# Designing a minibinder for a halobacterial DUF3291 protein

The target is a DUF3291 domain-containing protein from Halobacteria.

Target sequence: MDFAWKSFVEPDPQSELQGVVGYLHPLRYRTVPRVLWRTREIEAQLAESSGLIGYALRAKLPQKQFWAVAAWESDESLQTFVESNPHAEVRTALKREMEESWFQRFEVSGEEVPLDIDEALERV

Starting binder: DEEKYTKEELEAFYEFIKNYFPDASEDDLRKKFLAFLNILIDDGSYEDFEELEKELIKRYKKYNK

Every structure and binding outcome here is predicted by modelling, and none is measured.

## Design 1

Would changing the binder's isoleucine 41 to histidine, tyrosine 46 to leucine and glutamate 47 to lysine favor binding?

Result: No, the prediction is unfavorable. In the parent, Tyr46 lies against target Tyr29 and Pro62, Glu47's backbone hydrogen-bonds to target Gln63, and Ile41 grazes target Arg30. The variant cannot be placed reliably, so the cause is unclear. The starting binder remains the parent.

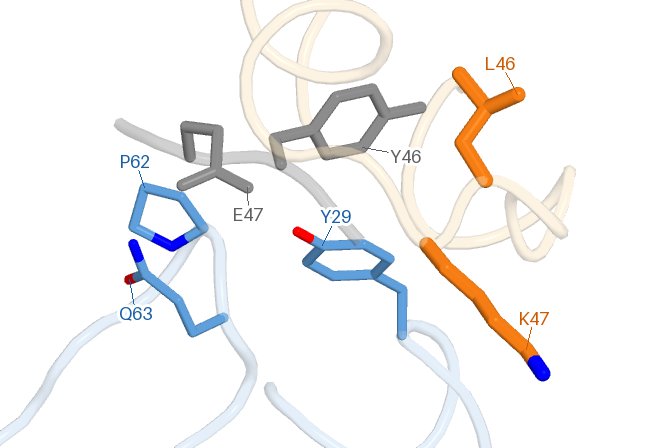
Tyrosine 46 to leucine and glutamate 47 to lysine, overlaid on the parent's pose, with old side chains gray, new ones orange and target Tyr29, Pro62 and Gln63 blue. Dashes in these pictures mark polar contacts in a single prediction; the discussion ignores those that don't recur across predictions.

## Design 2

In what direction, if any, would phenylalanine 13 to tryptophan, leucine 40 to tyrosine and glycine 44 to lysine move binding?

Result: Downward, by prediction. The parent's Phe13 covers target Pro33 and Leu36, and Leu40 meets target Tyr29 and Pro33. All three replacements add bulk and may crowd this patch, though the new pose is uncertain.

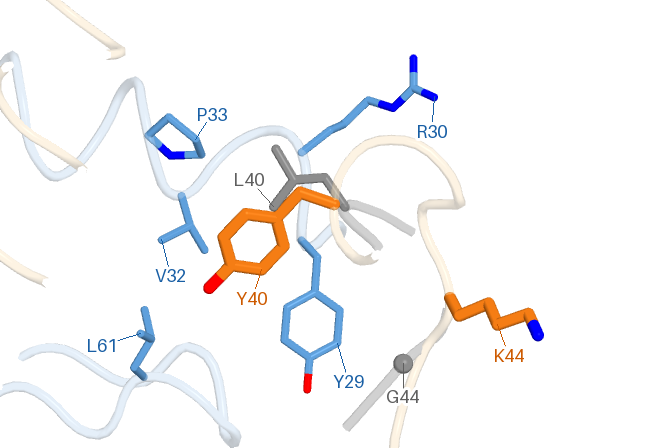
Leucine 40 to tyrosine and glycine 44 to lysine near target Tyr29, Arg30 and Pro33.

## Design 3

Which way does affinity move with glutamate 9 to glycine and aspartate 42 to phenylalanine?

Result: Sharply downward in the model, with no dependable pose. Binder Asp42 has no steady contact, but Glu9 lies along target Pro33 and Trp37 and forms a salt bridge with Arg34. Glycine removes that side chain and tends to loosen helices, making it the likelier cause.

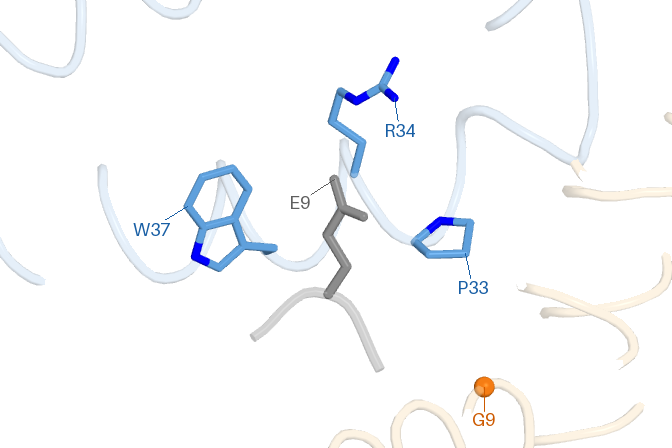
Glutamate 9 to glycine, overlaid on the parent's pose beside target Pro33, Arg34 and Trp37.

## Design 4

What do glutamate 8 to lysine and leucine 40 to alanine do to binding?

Result: They improve predicted binding, and this design becomes the parent. Lys8 rests on target Trp37, as glutamate did, and a positive charge can suit an aromatic face. Ala40 keeps target Pro33 but releases Tyr29, which binder Ile39 now meets. Binder Asp43 gains target Arg30, while Asn19, Tyr46 and Glu47 lose contacts. The smaller residue may let the second helix settle differently, but neither substitution is tested alone.

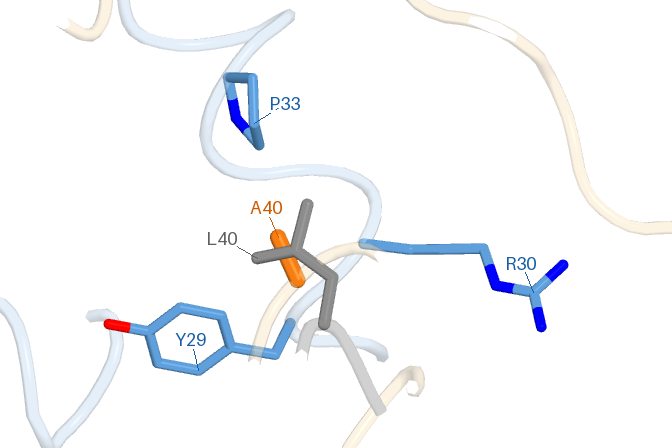
Leucine 40 to alanine beside target Tyr29, Arg30 and Pro33.

## Design 5

Is the tyrosine 20 to lysine variant going to bind worse?

Result: Yes, it is predicted to. Tyr20 sits against target Met1 and Leu61, whereas lysine only brushes Met1. Binder Phe16 and Asn19 pick up Met1, but Asp43 loses its hydrogen bond to target Arg30's backbone. A flexible, charged chain seems a poor replacement for a ring on this nonpolar surface.

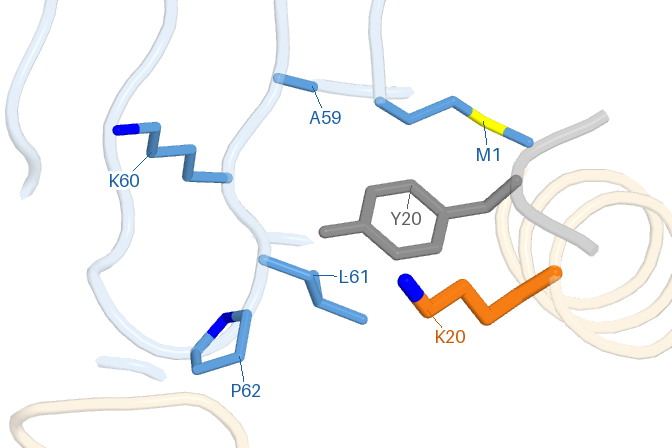
Tyrosine 20 to lysine near target Met1 and Leu61.

## Design 6

Are alanine 12 to tryptophan, aspartate 43 to tryptophan, glycine 44 to leucine and phenylalanine 49 to histidine favorable together?

Result: No, the prediction is strongly unfavorable, and the pose is unresolved. The parent's Ala12 fits against target Leu36, Trp37 and Arg40, while Asp43 forms salt bridges with target Arg28 and Arg30. Tryptophan could crowd the first site and cannot supply the charge at the second.

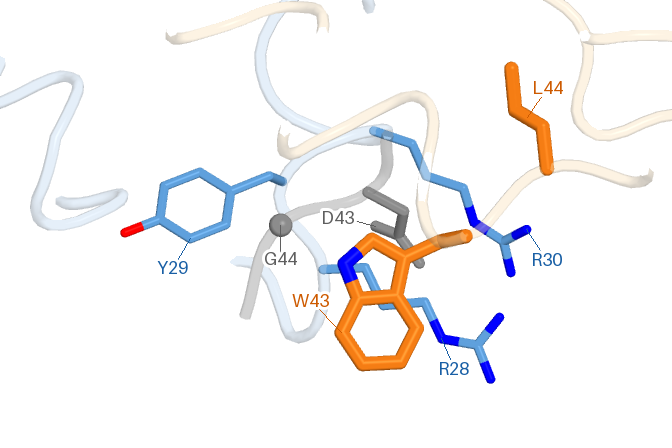
Aspartate 43 to tryptophan and glycine 44 to leucine beside target Arg28, Tyr29 and Arg30.

## Design 7

Where would lysine 8 to arginine, tyrosine 20 to phenylalanine and phenylalanine 36 to glutamine take binding?

Result: Downward, the model says, without settling on a pose. Position 8 keeps its charge, but position 20 loses its hydroxyl. Glutamine also puts a polar group where Phe36 touches target Tyr29 and Leu61. Either of those changes could matter.

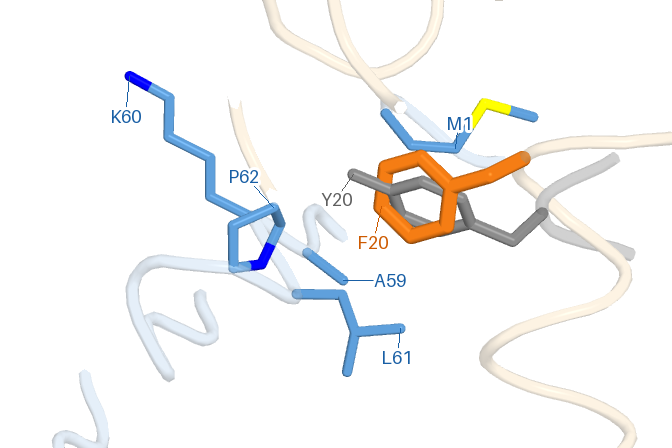
Tyrosine 20 to phenylalanine, overlaid on the parent's pose near target Met1 and Leu61.

## Design 8

Which direction does affinity take with lysine 8 to valine, alanine 12 to glutamate and phenylalanine 16 to isoleucine?

Result: Predicted affinity falls steeply. The parent's Phe16 spans target Phe3, Leu36, Ala59 and Leu61, a hydrophobic patch that isoleucine may not fill. Glutamate also brings charge and bulk near target Leu36. With no trustworthy pose, both explanations are tentative.

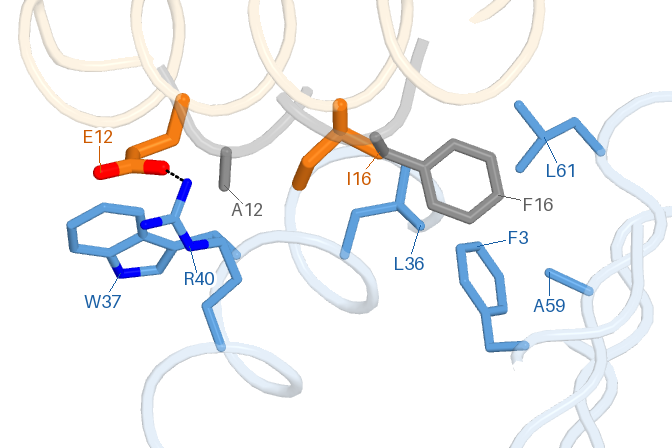
Phenylalanine 16 to isoleucine and alanine 12 to glutamate near target Phe3, Leu36, Trp37 and Leu61.

## Design 9

Briefly, how do glutamate 11 to tryptophan, phenylalanine 16 to glutamate and alanine 40 to glutamate affect binding?

Result: They greatly impair predicted binding and leave the placement uncertain. Binder Glu11 hardly reaches target Arg40, but Phe16 and Ala40 both face nonpolar surface. Burying carboxylates there is probably costly.

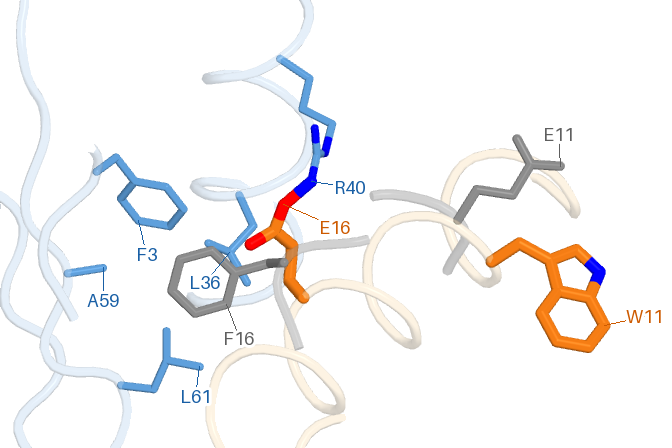
Phenylalanine 16 to glutamate and glutamate 11 to tryptophan near target Phe3, Leu36, Arg40 and Leu61.

## Design 10

Will a variant with glutamate 2 to aspartate, alanine 40 to tyrosine and leucine 52 to glutamine bind worse?

Result: Yes, worse by prediction, with no reliable pose. Binder Glu2 makes no lasting contact. Tyrosine at 40 again accompanies a decline, suggesting limited room near target Pro33, though glutamine also replaces Leu52's hydrophobic contact with target Pro62.

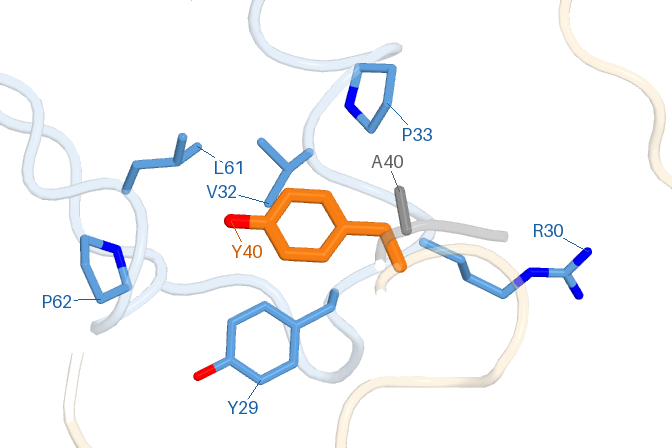
Alanine 40 to tyrosine near target Tyr29, Val32 and Pro33.

## Design 11

Would glutamate 9 to lysine, glutamate 11 to phenylalanine, phenylalanine 36 to methionine and aspartate 43 to lysine help binding?

Result: No, they are predicted to harm it greatly. In the parent, Glu9 pairs with target Arg34, and Asp43 with Arg28 and Arg30. Reversing both charges plausibly turns attraction into repulsion, although no firm pose confirms this.

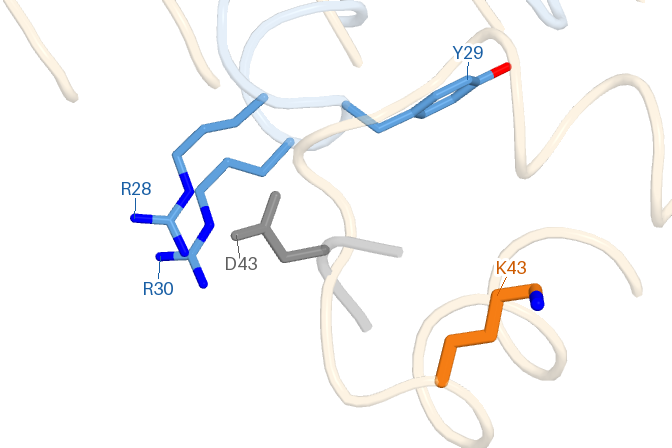
Aspartate 43 to lysine, overlaid on the parent's pose beside target Arg28 and Arg30.

## Design 12

In what direction would tyrosine 5 to lysine, lysine 8 to tyrosine, glutamate 9 to tryptophan and glycine 44 to phenylalanine move binding?

Result: Far downward in the prediction, and the binder finds no convincing position. The parent's Tyr5 touches target Pro33 and hydrogen-bonds to Arg30's backbone. Lysine there would bring positive charge toward the target's arginines just as Glu9's negative charge disappears.

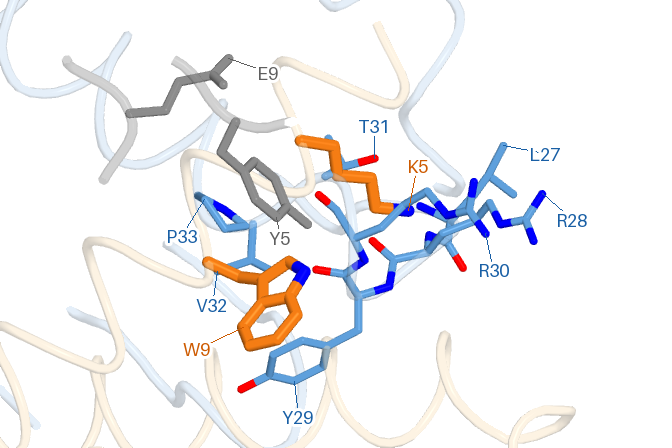
Glutamate 9 to tryptophan and tyrosine 5 to lysine, overlaid on the parent's pose near target Arg30 and Pro33.

## Design 13

Which way does affinity go with tyrosine 5 to phenylalanine, asparagine 19 to alanine, phenylalanine 49 to alanine and leucine 52 to phenylalanine?

Result: Predicted affinity rises, making this the new parent. Phe5 gives up the hydrogen bond but lies against target Arg30 and Pro33. Ala19 meets target Phe3, Ala49 adds Pro62 to its Gln63 contact, and Phe52 reaches Tyr29 as well as Pro62. Binder Tyr46 regains target Tyr29, while Ala40 loses Pro33 and Asp43 its bond to Arg30's backbone. Better nonpolar fit may explain the gain, but the credit cannot be divided.

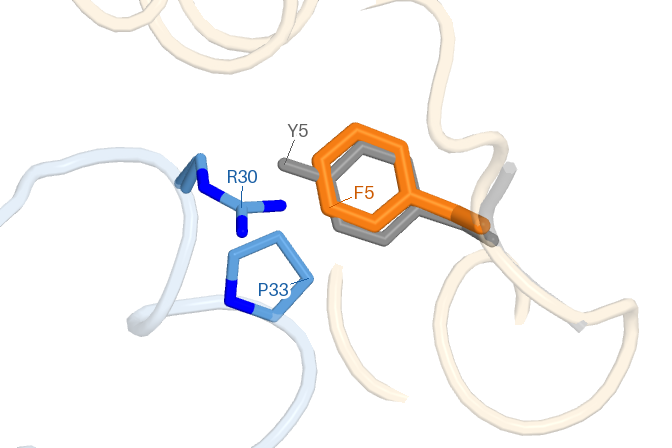
Tyrosine 5 to phenylalanine beside target Arg30 and Pro33.

## Design 14

What is the effect of glutamate 3 to tyrosine and phenylalanine 36 to methionine?

Result: They impair modelled binding. Glu3's salt bridges with target Arg30 and Arg34 give way to a hydrogen bond and packing with Arg30. Met36 still touches target Leu61, but binder Tyr20 loses its hydrogen bond to that residue's backbone, while Asp43 gains one to target Tyr29's backbone. These exchanges do not single out a cause.

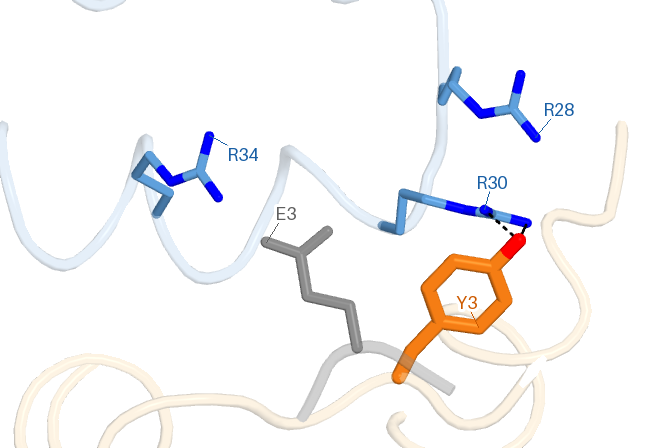
Glutamate 3 to tyrosine near target Arg28, Arg30 and Arg34.

## Design 15

Do phenylalanine 13 to proline, isoleucine 17 to leucine, aspartate 43 to glutamate and phenylalanine 52 to isoleucine make binding worse?

Result: Yes, far worse in the model, with no credible pose. Proline removes the ring covering target Pro33 and Leu36 and probably disrupts the binder's first helix. Position 52 also loses its ring, so the outcome says little about the conservative changes at 17 and 43.

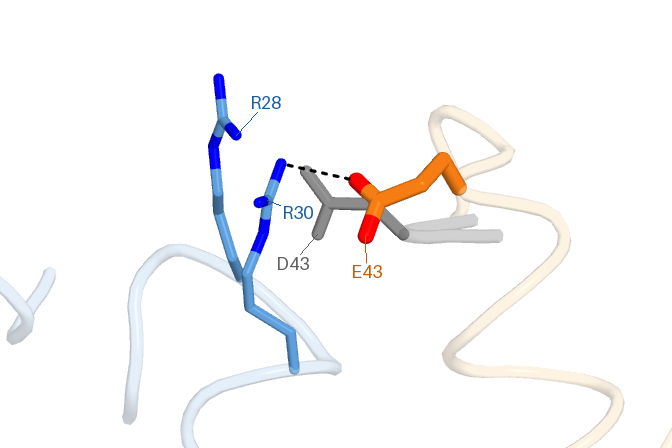
Aspartate 43 to glutamate beside target Arg28 and Arg30.

## Design 16

Is isoleucine 41 to alanine a favorable substitution?

Result: It is predicted to be about neutral. Neither side chain holds a contact with the target, which fits the indifference. The parent stays unchanged.

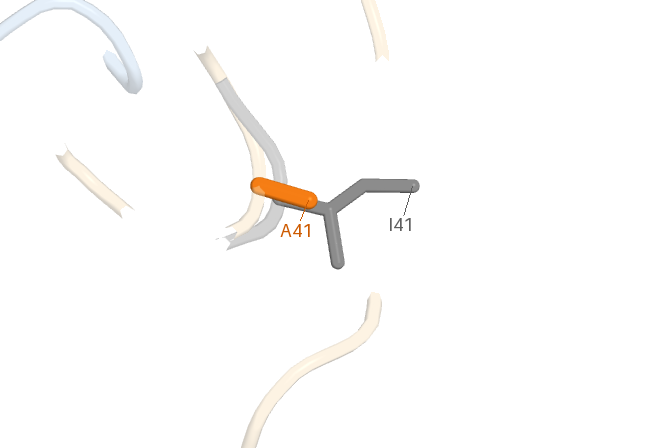
Isoleucine 41 to alanine, with no target residue close enough to draw.

## Design 17

In what direction, if any, would glutamate 3 to aspartate, phenylalanine 36 to leucine and isoleucine 41 to alanine move binding?

Result: Upward, by prediction, and all three pass into the new parent. Asp3 loses the salt bridges with target Arg30 and Arg34, so those appear dispensable. Leu36 keeps target Leu61, Ala40 regains Pro33, and Ile39 leaves Tyr29. Ala41 was neutral alone, which points to the other substitutions, but the contacts do not clearly explain the gain.

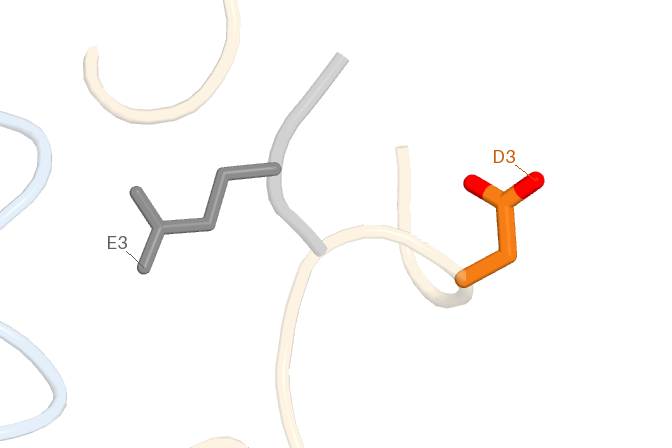
Glutamate 3 to aspartate, with the old binder overlaid on the new pose and no target residue close enough to draw.

## Design 18

Which direction does affinity move with tyrosine 46 to isoleucine?

Result: Upward in the model, so this becomes the parent. Ile46 keeps the contact with target Tyr29, binder Ile39 returns to that ring, and Phe52 adds target Leu61. The compact side chain may let its neighbors close in. Leucine here accompanied a decline in design 1, but with other substitutions and a different parent.

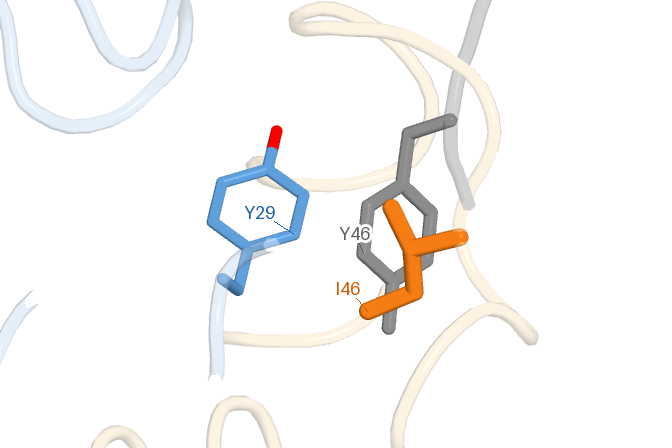
Tyrosine 46 to isoleucine beside target Tyr29.

## Design 19

How does binding respond to phenylalanine 13 to valine, phenylalanine 33 to alanine and glycine 44 to aspartate?

Result: Predicted binding weakens. Val13 keeps target Pro33 but no longer reaches Leu36. Binder Tyr20 loses target Leu61, and Ile39 loses Tyr29. Asp44's new salt bridge with target Arg28 and Leu37's new contact with Pro33 apparently do not compensate. Binder Phe33 has no steady target contact, but may support the fold.

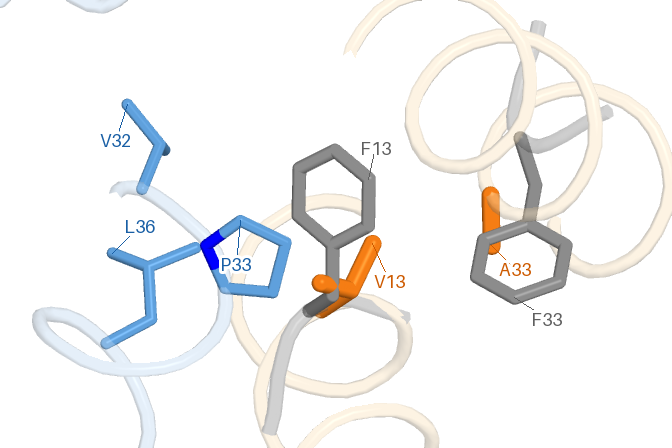
Phenylalanine 13 to valine and phenylalanine 33 to alanine near target Val32, Pro33 and Leu36.

## What this target wants

The best is design 18, which also carries the substitutions of designs 4, 13 and 17. It has a confidently modelled interface and is predicted to bind far better than the start.

Final binder: DEDKFTKKELEAFYEFIKAYFPDASEDDLRKKFLALLNIAADDGSIEDAEEFEKELIKRYKKYNK

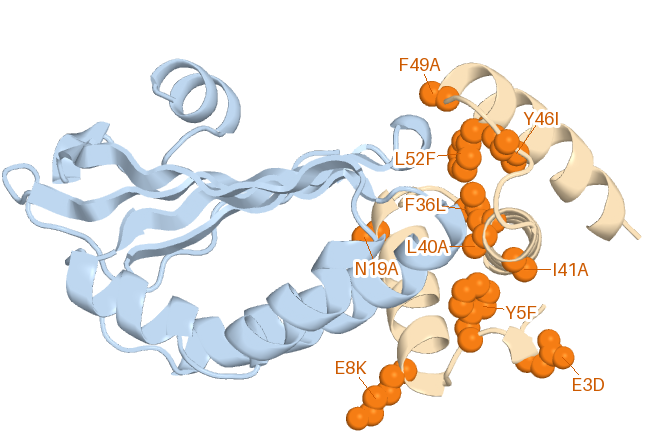
The final complex, with the target pale blue, the binder pale orange and side chains that differ from the start as orange spheres.

The predictions favor a largely hydrophobic interface. On the binder's first helix, Phe13 covers target Pro33 and Leu36, Phe16 fills the patch of Phe3, Leu36, Ala59 and Leu61, and Tyr20 touches Met1 and Leu61 and hydrogen-bonds to the latter's backbone. Binder Phe5 also covers target Pro33, and Lys8 lies on Trp37. Farther along, binder Leu36, Ile39, Ile46 and Phe52 supply nonpolar side chains around target Tyr29, Leu61 and Pro62.

Small residues are favored at binder positions 12, 40 and 49, with glycine at 44. Acidic residues suit positions 9 and 43, near the target's arginines, although Glu9's salt bridge is absent from the final model.

The predictions discourage bulk at 12 and 40, charge at 16 and 20, loss of the ring at 13 or 16, and lysine facing the arginines. Most of these lessons come from combined substitutions, and only the effects of Lys20, Ala41 and Ile46 are isolated.